Interviewer: Let's start with the two sequences. The target is a DUF1893 domain-containing protein from Bacteroidales.
Target sequence: MEHLIKQLREGGYSCVIRQGGVIRTFTERGVNDLYRLLSEEPEFLRNAEVADKVIGKAAAAIMAIGGVKKVHTGVISESAYDLLVRSGIEISFDKKVAYIINRTQTDRCPLEKLCADASTPQECIPLIDAFIKKQKKLLHV
Starting binder, 64 residues: SLLESFEKMLEEVKNKKGYKLQFKILYRWYKQSKSEEEQEKYEEQLLELYKEFKKEKRKEKKKR

Predicted complex (target, then binder):
């Protein structure tokens, strides 16, 4: 885990994932990469170790469904922490906050608001899927 | 057989995207497992997921 955290900090990545000795790095914020992995390459998440900068409930739900083993993050929301703990995932963090805040610090992150009422990781999935599909349509126009 | 039972469970959960996705992933890993310990782990997880799905379904019925 310490090696992944070092890569995360020094490489300027948003997320670093190790699975079976293979390390992949990601720079995009949000859950697009995680959801793509869950949907298209779930084997890469299986028993993986994840170092991330900021984890909200949506990301935690994807990691739980994907069978992630161990997670470290700079910042985690309370609901994301609770979800990972209930899923039996080893979790460490630098700071826990009530909510993940958007980039302009004016409101909660859209994904944090989207998943706020979901009781289970499984309930988050259709919400995340619809959100990503809506974003793709807007960008394609 | 146990495999046939899991296939039937998958049909029941297919209308709930999150449960369908997780069930398909766990079922794939179950079929790929090479050790008895790993197979038992995923069997337990599949059954637990199905129980959770059924519990959620009963809660929805009671509200309406």
């Amino acid at each position: 885990m310490e090696h992944l955290i070092k890569q995360l900090r020094e490489g300027g990545y948003s997320c670093v994932i190790r699975q079976g000795g293979v390390i992949r790095t990601f720079t995009e914020r949000g859950v697009n990469d995680l959801y793509r992995l869950l949907s298209e390459e779930p084997e890469f998440l299986r028993n993986a170790e994840v170092a991330d900068k900021v984890i909200g409930k949506a990301a935690a739900a994807i990691m739980a469904i994907g069978g992630v083993k161990k997670v470290h993050t700079g910042v985690i929301s309370e609901s994301a922490y609770d979800l990972l703990v209930r899923s039996g995932i080893e979790i460490s963090f630098d700071k826990k906050v009530a909510y993940i805040i958007n980039r302009t610090q004016t409101d909660r992150c859209p994904l944090e608001k989207l998943c706020a009422d979901a009781s289970t990781p499984q309930e988050c999935i259709p919400l995340i899927d619809a959100f990503i599909k809506k974003q793709k349509k807007l960008l394609h126009v | 057989s146990l495999l046939e039972s899991f296939e039937k469970m998958l049909e029941e959960v297919k209308n709930k995207k999150g449960y369908k996705l997780q069930f398909k992933i766990l079922y794939r890993w179950y079929k790929q497992s090479k050790s008895e310990e790993e197979q038992e782990k995923y069997e337990e997880q599949l059954l637990e997921l199905y129980k959770e799905f059924k519990k959620e379904k009963r809660k929805e019925k009671k509200k309406r």

Interviewer: Where on the target does the binder sit?

Designer: Mostly on helical residues of the target: L38, E40, P42, E43 and L45, then I65 and G66, then Q122, E123, I125 and P126. Loop residues R46, N47 and T120 complete the site, so greasy patches lie among charged ones. The binder's helix 2 does most of the work. Its W29 hydrogen-bonds to target E43 and rests on R46, G66 and G67, Q32 hydrogen-bonds to R46, and I25 covers L38 and P42. On helix 3, Y42 reaches R46, while E56 sits near E123, a like charge. All of this is modelled: whether each change helps or hurts binding is a computer prediction, and no experiment has checked it.

Interviewer: The first candidate is W29Y/Q32S, both on helix 2. What happens?

Designer: It comes out ahead in the prediction and becomes the best design so far. The Y29 side chain hydrogen-bonds to the target's backbone at P42 and G66 and packs against P42, E43, R46 and G66, while its own backbone bonds to R46. S32 keeps the hydrogen bond to R46 that Q32 had. Tyrosine's mix of ring and hydroxyl probably suits this partly polar surface, though the two changes came together and can't be credited separately.

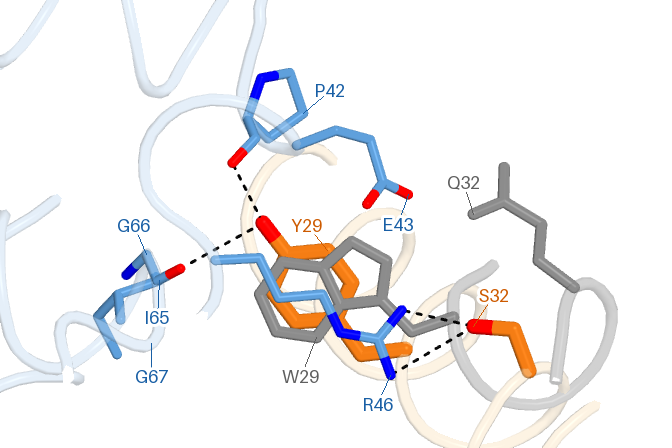
W29Y and Q32S beside target residues P42, E43, R46, I65, G66 and G67, with the old side chains gray, the new ones orange and the target blue. Here and below, any dashes link polar atoms that lie close in one sampled model; only those that persist from model to model count as bonds in the text.

Interviewer: Next is I25V/Y29S, which trims two neighbouring contact residues. How does it compare?

Designer: Predicted binding is weaker, so Y29 and I25 stay. Before the change, I25 covers L38 and P42, and Y29 holds the P42 to G66 stretch. Afterwards the model doesn't settle on a reliable placement, so there are no new contacts to read. Serine has no ring to cover that surface, which may be the larger loss, but this pair can't prove it.

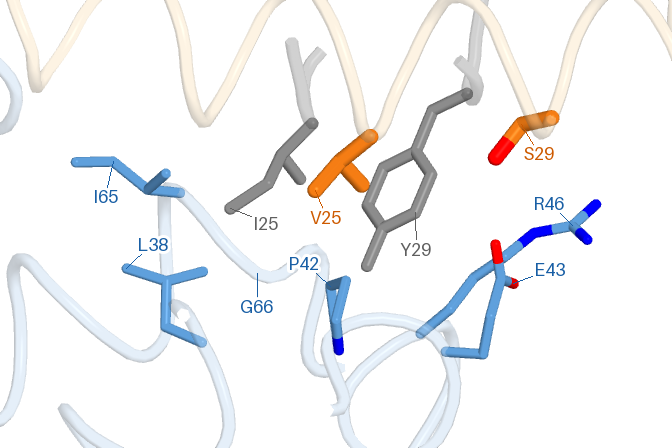
Y29S and I25V near target residues L38, P42, E43, R46, I65 and G66.

Interviewer: Then G18M/Y29W. That puts a bulky side chain where there was none and brings tryptophan back at 29.

Designer: This one scores below the best design so far, which carries on unchanged. G18 only grazes I125 and P126 on the target, and Y29 has the rich set of contacts already described. With both changes in, the complex again has no dependable pose. Methionine may simply be too big for a spot that held glycine, but the tryptophan could equally be at fault.

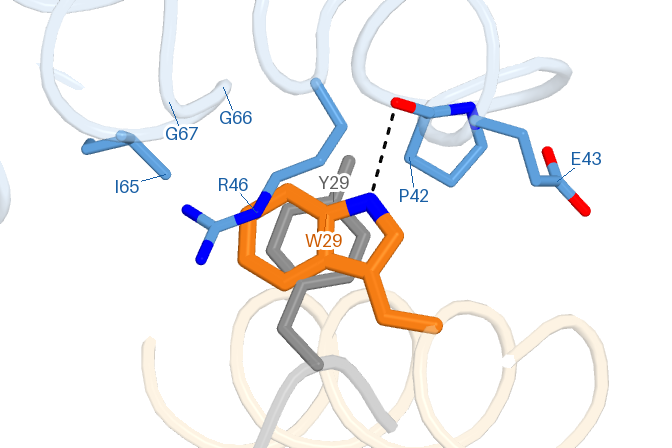
Y29W near target residues P42, E43, R46, I65, G66 and G67.

Interviewer: What about K17H/I25V, with valine at 25 again but a different partner?

Designer: Predicted binding is unchanged, and the best design so far stays in place. K17 sits near K133, a like charge; H17 hydrogen-bonds to D129 instead. V25 still packs on L38 and P42, just as I25 did, and binder L21 picks up L38. Valine is only slightly smaller than isoleucine and just as greasy, which probably explains why the contact survives.

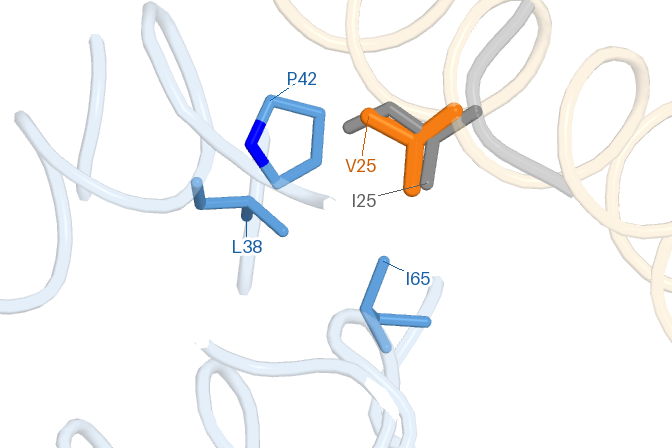
I25V near target residues L38, P42 and I65.

Interviewer: R28K/E52P changes one residue on helix 2 and one on helix 3. Does it move the prediction?

Designer: No, it scores level, and neither change is kept. R28 has only slight contact with P42 and E43, whereas K28 forms a salt bridge with E43. At the other site, E52 packs on E123 despite the like charge, and P52 touches nothing steadily. Y29 also loses its packing on E43. The gain and the losses may roughly cancel.

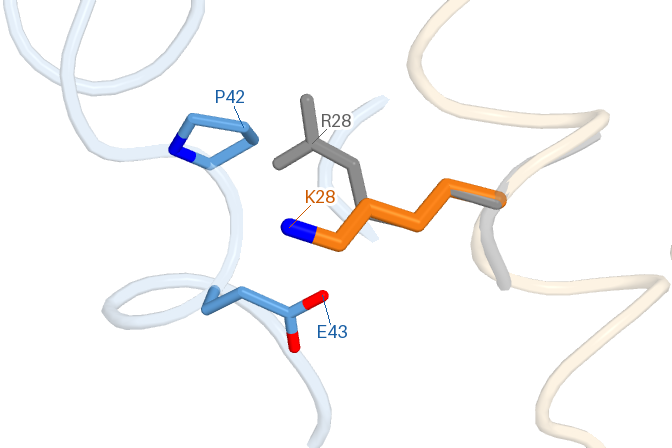
R28K near target residues P42 and E43.

Interviewer: Now Y19E/Y29Q, which removes two tyrosines at once.

Designer: Predicted binding is much weaker, and both tyrosines remain. Y19 packs on P126 and Y29 spans P42 to G66; with the pair replaced, the model gives no trustworthy pose. Losing two aromatic rings from a partly greasy site plausibly accounts for it, though the split between them is unknown.

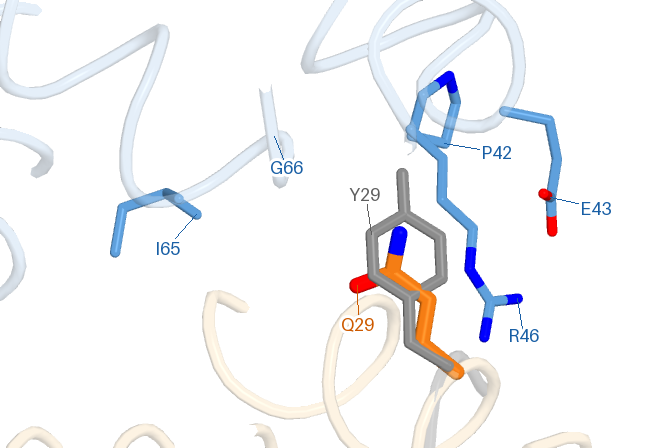
Y29Q, laid onto the earlier design's pose, near target residues P42, E43, R46, I65 and G66.

Interviewer: Q45K/E56Y moves to helix 3. How does that fare?

Designer: It comes out ahead in the prediction and is carried forward. Oddly, neither new side chain makes a steady contact itself: Q45 had only brushed A64 and Q122, and E56 had held nothing firmly. The gains lie nearby, where E52 now packs on T120 and Q122, and K59 forms a salt bridge with E123. Taking a negative charge off helix 3, close to acidic E123, may help, but the pair shares the credit.

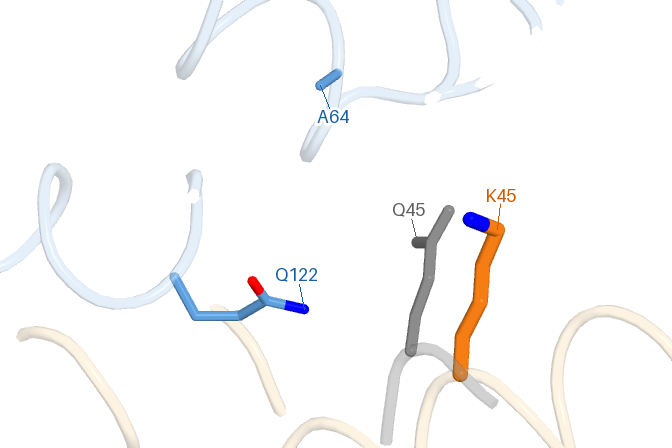
Q45K near target residues A64 and Q122.

Interviewer: With that as the best design so far, what does Y29N/S32D do?

Designer: Predicted binding is unchanged, so Y29 and S32 stay. N29 keeps its backbone bond to R46 and adds a hydrogen bond there, but gives up P42, E43 and G66. D32 forms a salt bridge with R46, and R28 forms one with E43. The new charge pairing may offset the lost tyrosine contacts. On helix 3, E52 lets go of T120 and Q122.

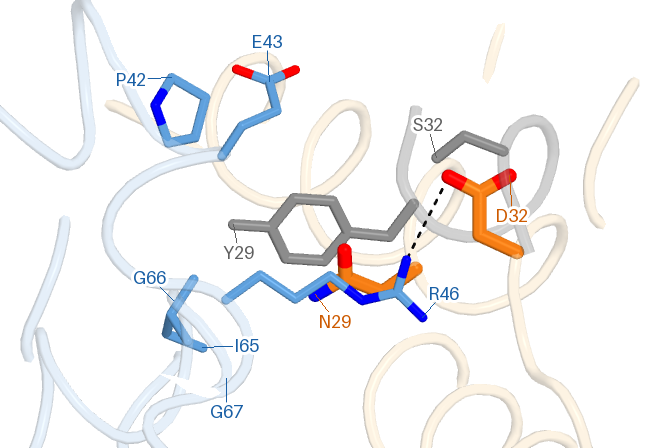
Y29N and S32D near target residues P42, E43, R46, I65, G66 and G67.

Interviewer: R28W/K59Y swaps two positive residues for aromatic ones. What is the result?

Designer: It falls far behind in the prediction, and neither change is kept. W28 still packs on E43 and even hydrogen-bonds to it, so that position looks well served. Y59, however, has no steady contact where K59 had a salt bridge with E123, and E52 loses T120 and Q122. The missing positive charge opposite E123 is a reasonable suspect, not a proven one.

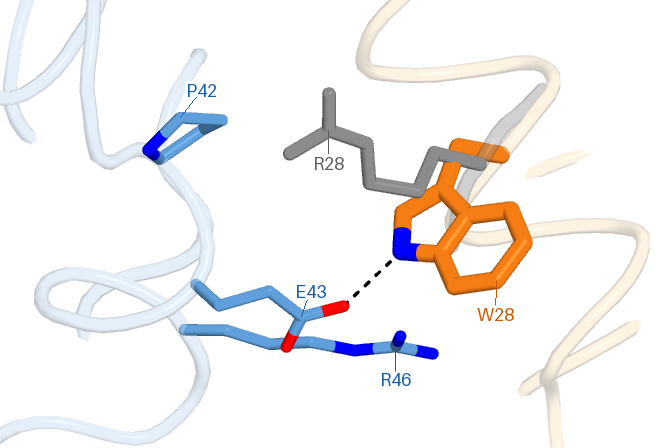
R28W near target residues P42, E43 and R46.

Interviewer: G18Q/S32T comes next: a polar chain in place of glycine, and one hydroxyl residue for another.

Designer: Predicted binding is reduced, and the best design so far is untouched. On paper the contacts look richer, since Q18 packs on P126 and D129 and hydrogen-bonds to D129, where G18 barely met the target. T32 keeps the bond to R46, while R28 loses its packing on E43. The contacts don't really explain the drop; crowding at the old glycine is one possibility.

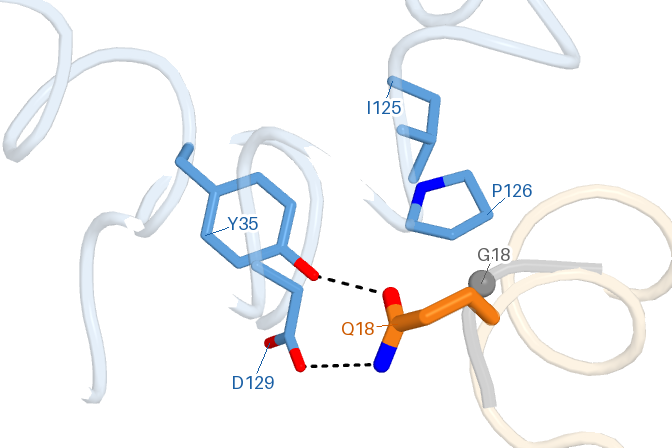
G18Q near target residues Y35, I125, P126 and D129.

Interviewer: And R28Y/L49A?

Designer: It scores about level, so R28 and L49 remain. Y28 packs on E43 and hydrogen-bonds to it, and A49 still packs on Q122 as L49 did. Around them, L26 gains I65, while Q22 loses I65 and E52 loses T120. Tyrosine can stand in for arginine here because its hydroxyl also suits an acidic partner, or so the contacts suggest.

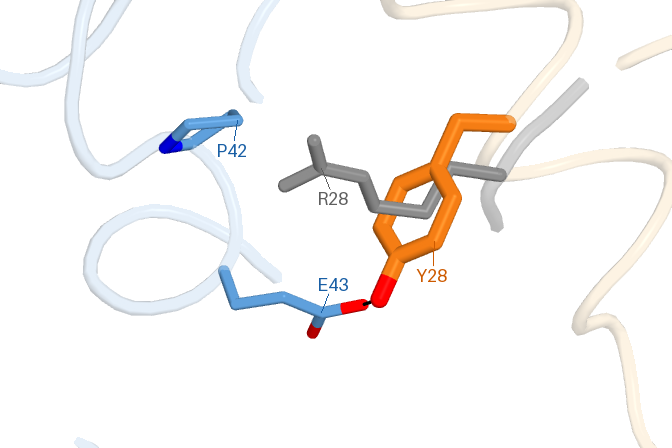
R28Y near target residues P42 and E43.

Interviewer: Y29D is a single change. What does it show?

Designer: Predicted binding is far weaker, and with nothing else altered, the loss belongs to this position. Y29's ring and its bonds to P42 and G66 are replaced by a short, negative side chain, and no reliable pose results. Aspartate has no ring to cover the surface, and it brings a negative charge towards E43, which likely repels it. Y29 stays.

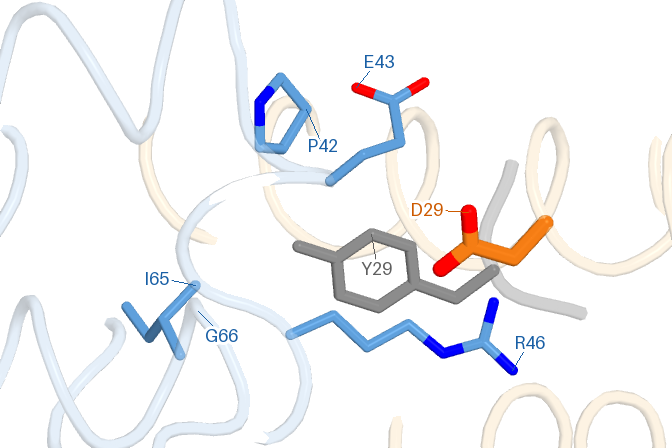
Y29D near target residues P42, E43, R46, I65 and G66.

Interviewer: I25L/Y42H keeps a greasy residue at 25 and replaces a tyrosine on helix 3.

Designer: This candidate scores far below the best design so far, which is kept. I25 had covered L38 and P42, and Y42 had only light contact with R46. The new complex has no dependable placement, so its contacts can't be compared. Leucine branches differently from isoleucine and may fit less well, but Y42H could be just as responsible.

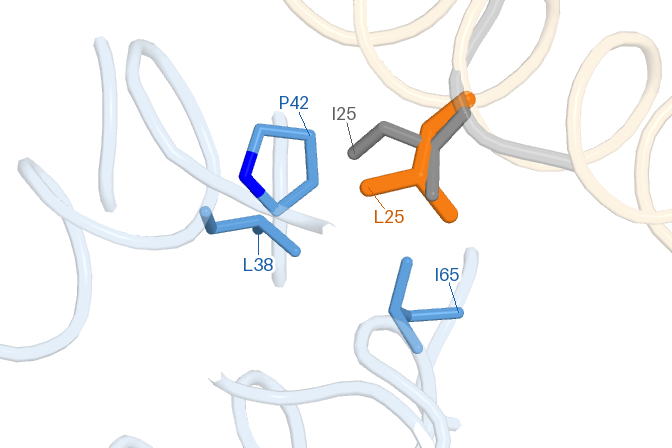
I25L near target residues L38, P42 and I65.

Interviewer: K17P/I25V brings valine back, now with proline at 17. Does the prediction shift?

Designer: Yes, predicted binding is stronger, and both changes are carried forward. V25 keeps L38 and P42, and L21 gains L38. P17 has only faint contact with D129 and K133, where K17 sat near K133 with the same charge. Proline also stiffens the chain, which may help, but the contacts don't settle why this pair gains when K17H/I25V, tested on an earlier design, did not.

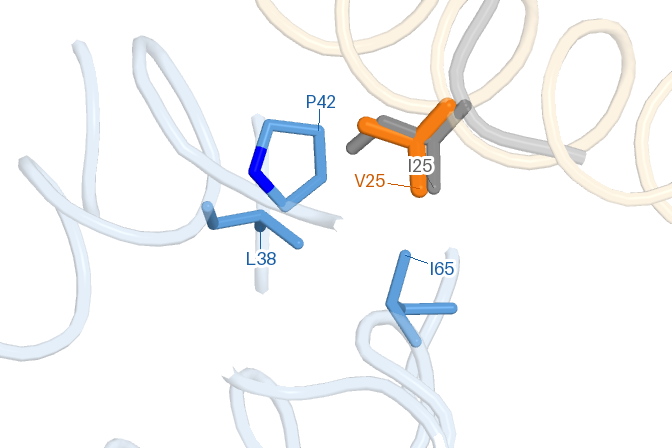
I25V near target residues L38, P42 and I65.

Interviewer: From that new best, P17V/E52R changes 17 again and reverses a charge on helix 3.

Designer: Predicted binding drops sharply, so P17 and E52 stay. E52 hydrogen-bonds to T120 and packs on T120 and Q122, although it sits near like-charged E123. R52 keeps only Q122. Y19 also loses P126, and K59 loses its salt bridge with E123. Arginine should have eased the charge clash, so charge alone doesn't explain the fall; the lost contacts may matter more, and P17V is a suspect too.

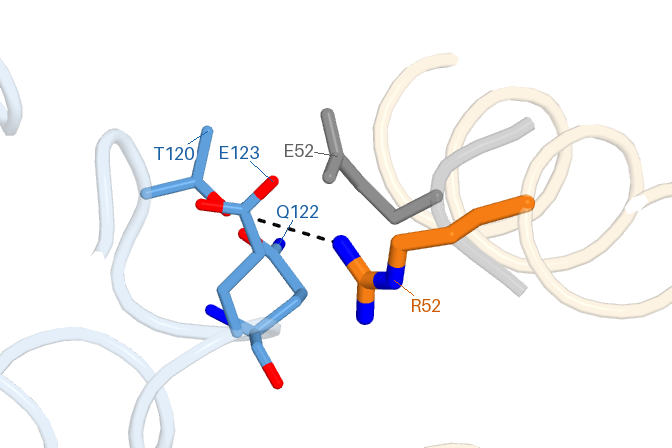
E52R near target residues T120, Q122 and E123.

Interviewer: Q22H stands alone. How does it do?

Designer: It comes out ahead in the prediction and becomes the best design so far, with the credit going to this one change. Q22 packs on I65, Q122 and I125 and hydrogen-bonds to the backbone of Q122. H22 touches less directly, packing on I65 and hydrogen-bonding to Q122, but its neighbours shift: L21 reaches I125, Y19 moves from P126 to Q122, and Y42 hydrogen-bonds to R46. Histidine's ring can pack and still bond, which probably suits this mixed spot.

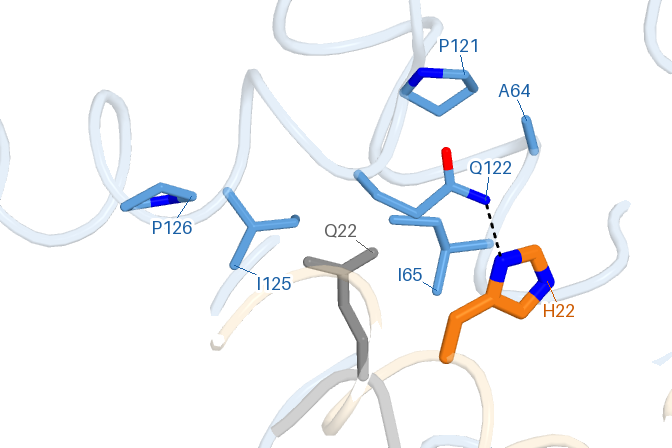
Q22H near target residues A64, I65, P121, Q122, I125 and P126.

Interviewer: K55E is another single change, a full charge reversal on helix 3.

Designer: Predicted binding is unchanged, and K55 is kept. Neither lysine nor glutamate has a steady contact with the target, so even reversing the charge seems to matter little here.

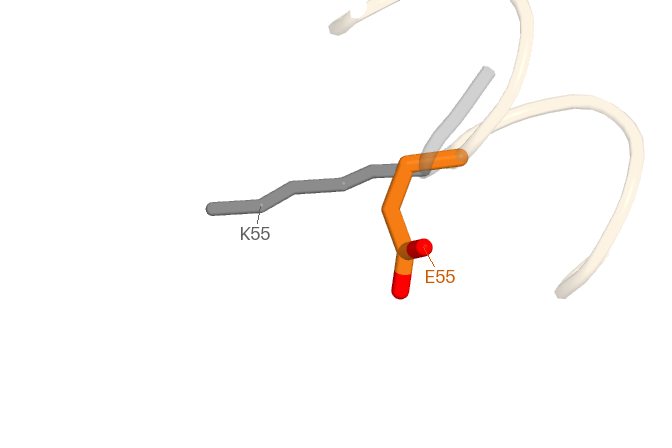
K55E, with no target residue close enough to be drawn.

Interviewer: What about Y19K/K57E?

Designer: It comes out far behind, so Y19 and K57 stay. K19 still packs on Q122, and position 57 has no steady contact before or after. Y56, though, loses its packing on E123. Swapping a ring for a flexible charged chain is a plausible cause, and Y19E was also in a pair that fell far behind, but neither pair isolates position 19.

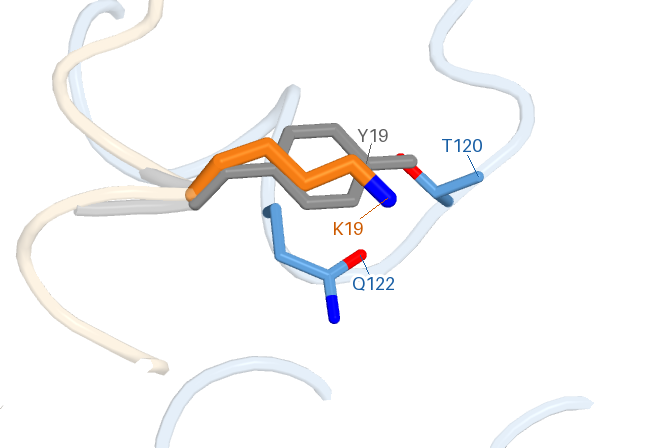
Y19K near target residues T120 and Q122.

Interviewer: And R28K/S32T, two conservative swaps?

Designer: Predicted binding holds steady, and neither swap is adopted. R28 packs on P42 and E43 and has a salt bridge with E43; K28 only grazes them. T32 hydrogen-bonds to both E43 and R46, where S32 reached R46 alone. That extra bond may make up for the weaker one at 28.

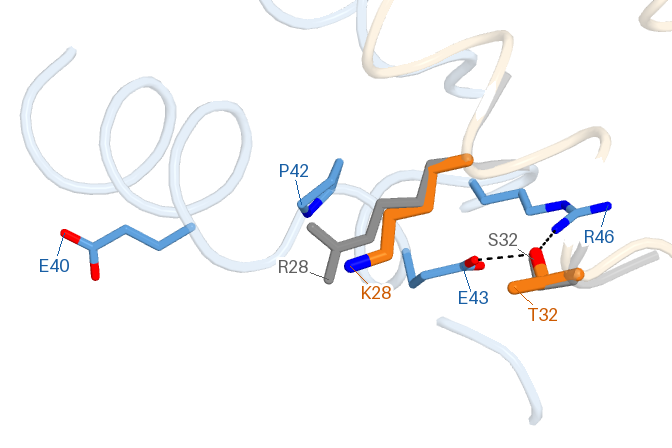
R28K and S32T near target residues E40, P42, E43 and R46.

Interviewer: So which design finishes on top?

Designer: The one carrying W29Y, Q32S, Q45K, E56Y, K17P, I25V and Q22H. It scores far above the starting design in the prediction, and its modelled interface is a confident one.
Final binder: SLLESFEKMLEEVKNKPGYKLHFKVLYRYYKSSKSEEEQEKYEEKLLELYKEFKKYKRKEKKKR

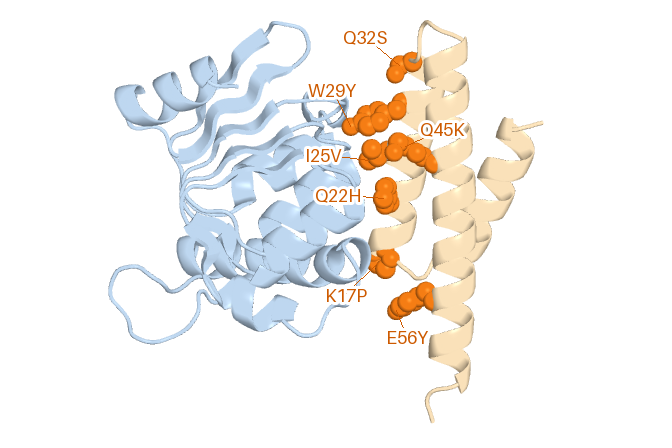
The whole final complex, with the target pale blue, the binder pale orange and the side chains that differ from the start as orange spheres.

Interviewer: What does this target want from a binder?

Designer: The predictions favor a helix 2 that mixes rings, compact greasy residues and hydrogen-bonding groups. Position 29 matters most clearly. Tyrosine covers P42, E43, R46 and G66, and aspartate alone costs a great deal. Serine, glutamine and tryptophan also sat in losing pairs, while asparagine held level only alongside S32D. Position 32 wants a small residue that can bond to R46: serine does, and threonine can.

Position 25 favors a compact greasy residue against P42. Valine works there, while leucine appeared only in a losing pair. L21, never varied, covers L38 and I125. Histidine at 22 is a clear predicted gain beside I65 and Q122. Position 28 should answer E43; arginine does, and lysine or tyrosine held level in pairs.

Interviewer: And what should a designer avoid?

Designer: Above all, an acid at 29. More tentatively, keep the aromatic at 19 and the glycine at 18, since every replacement there came in a losing pair. Proline at 17 belongs to a winning pair, but its own share is unknown. On helix 3, Y42 and E38 engage R46, K41 bonds to N47, and Y56 packs on E123. Be wary of replacing K59 or putting arginine at 52, though neither was tested alone. Position 55 looks free to vary.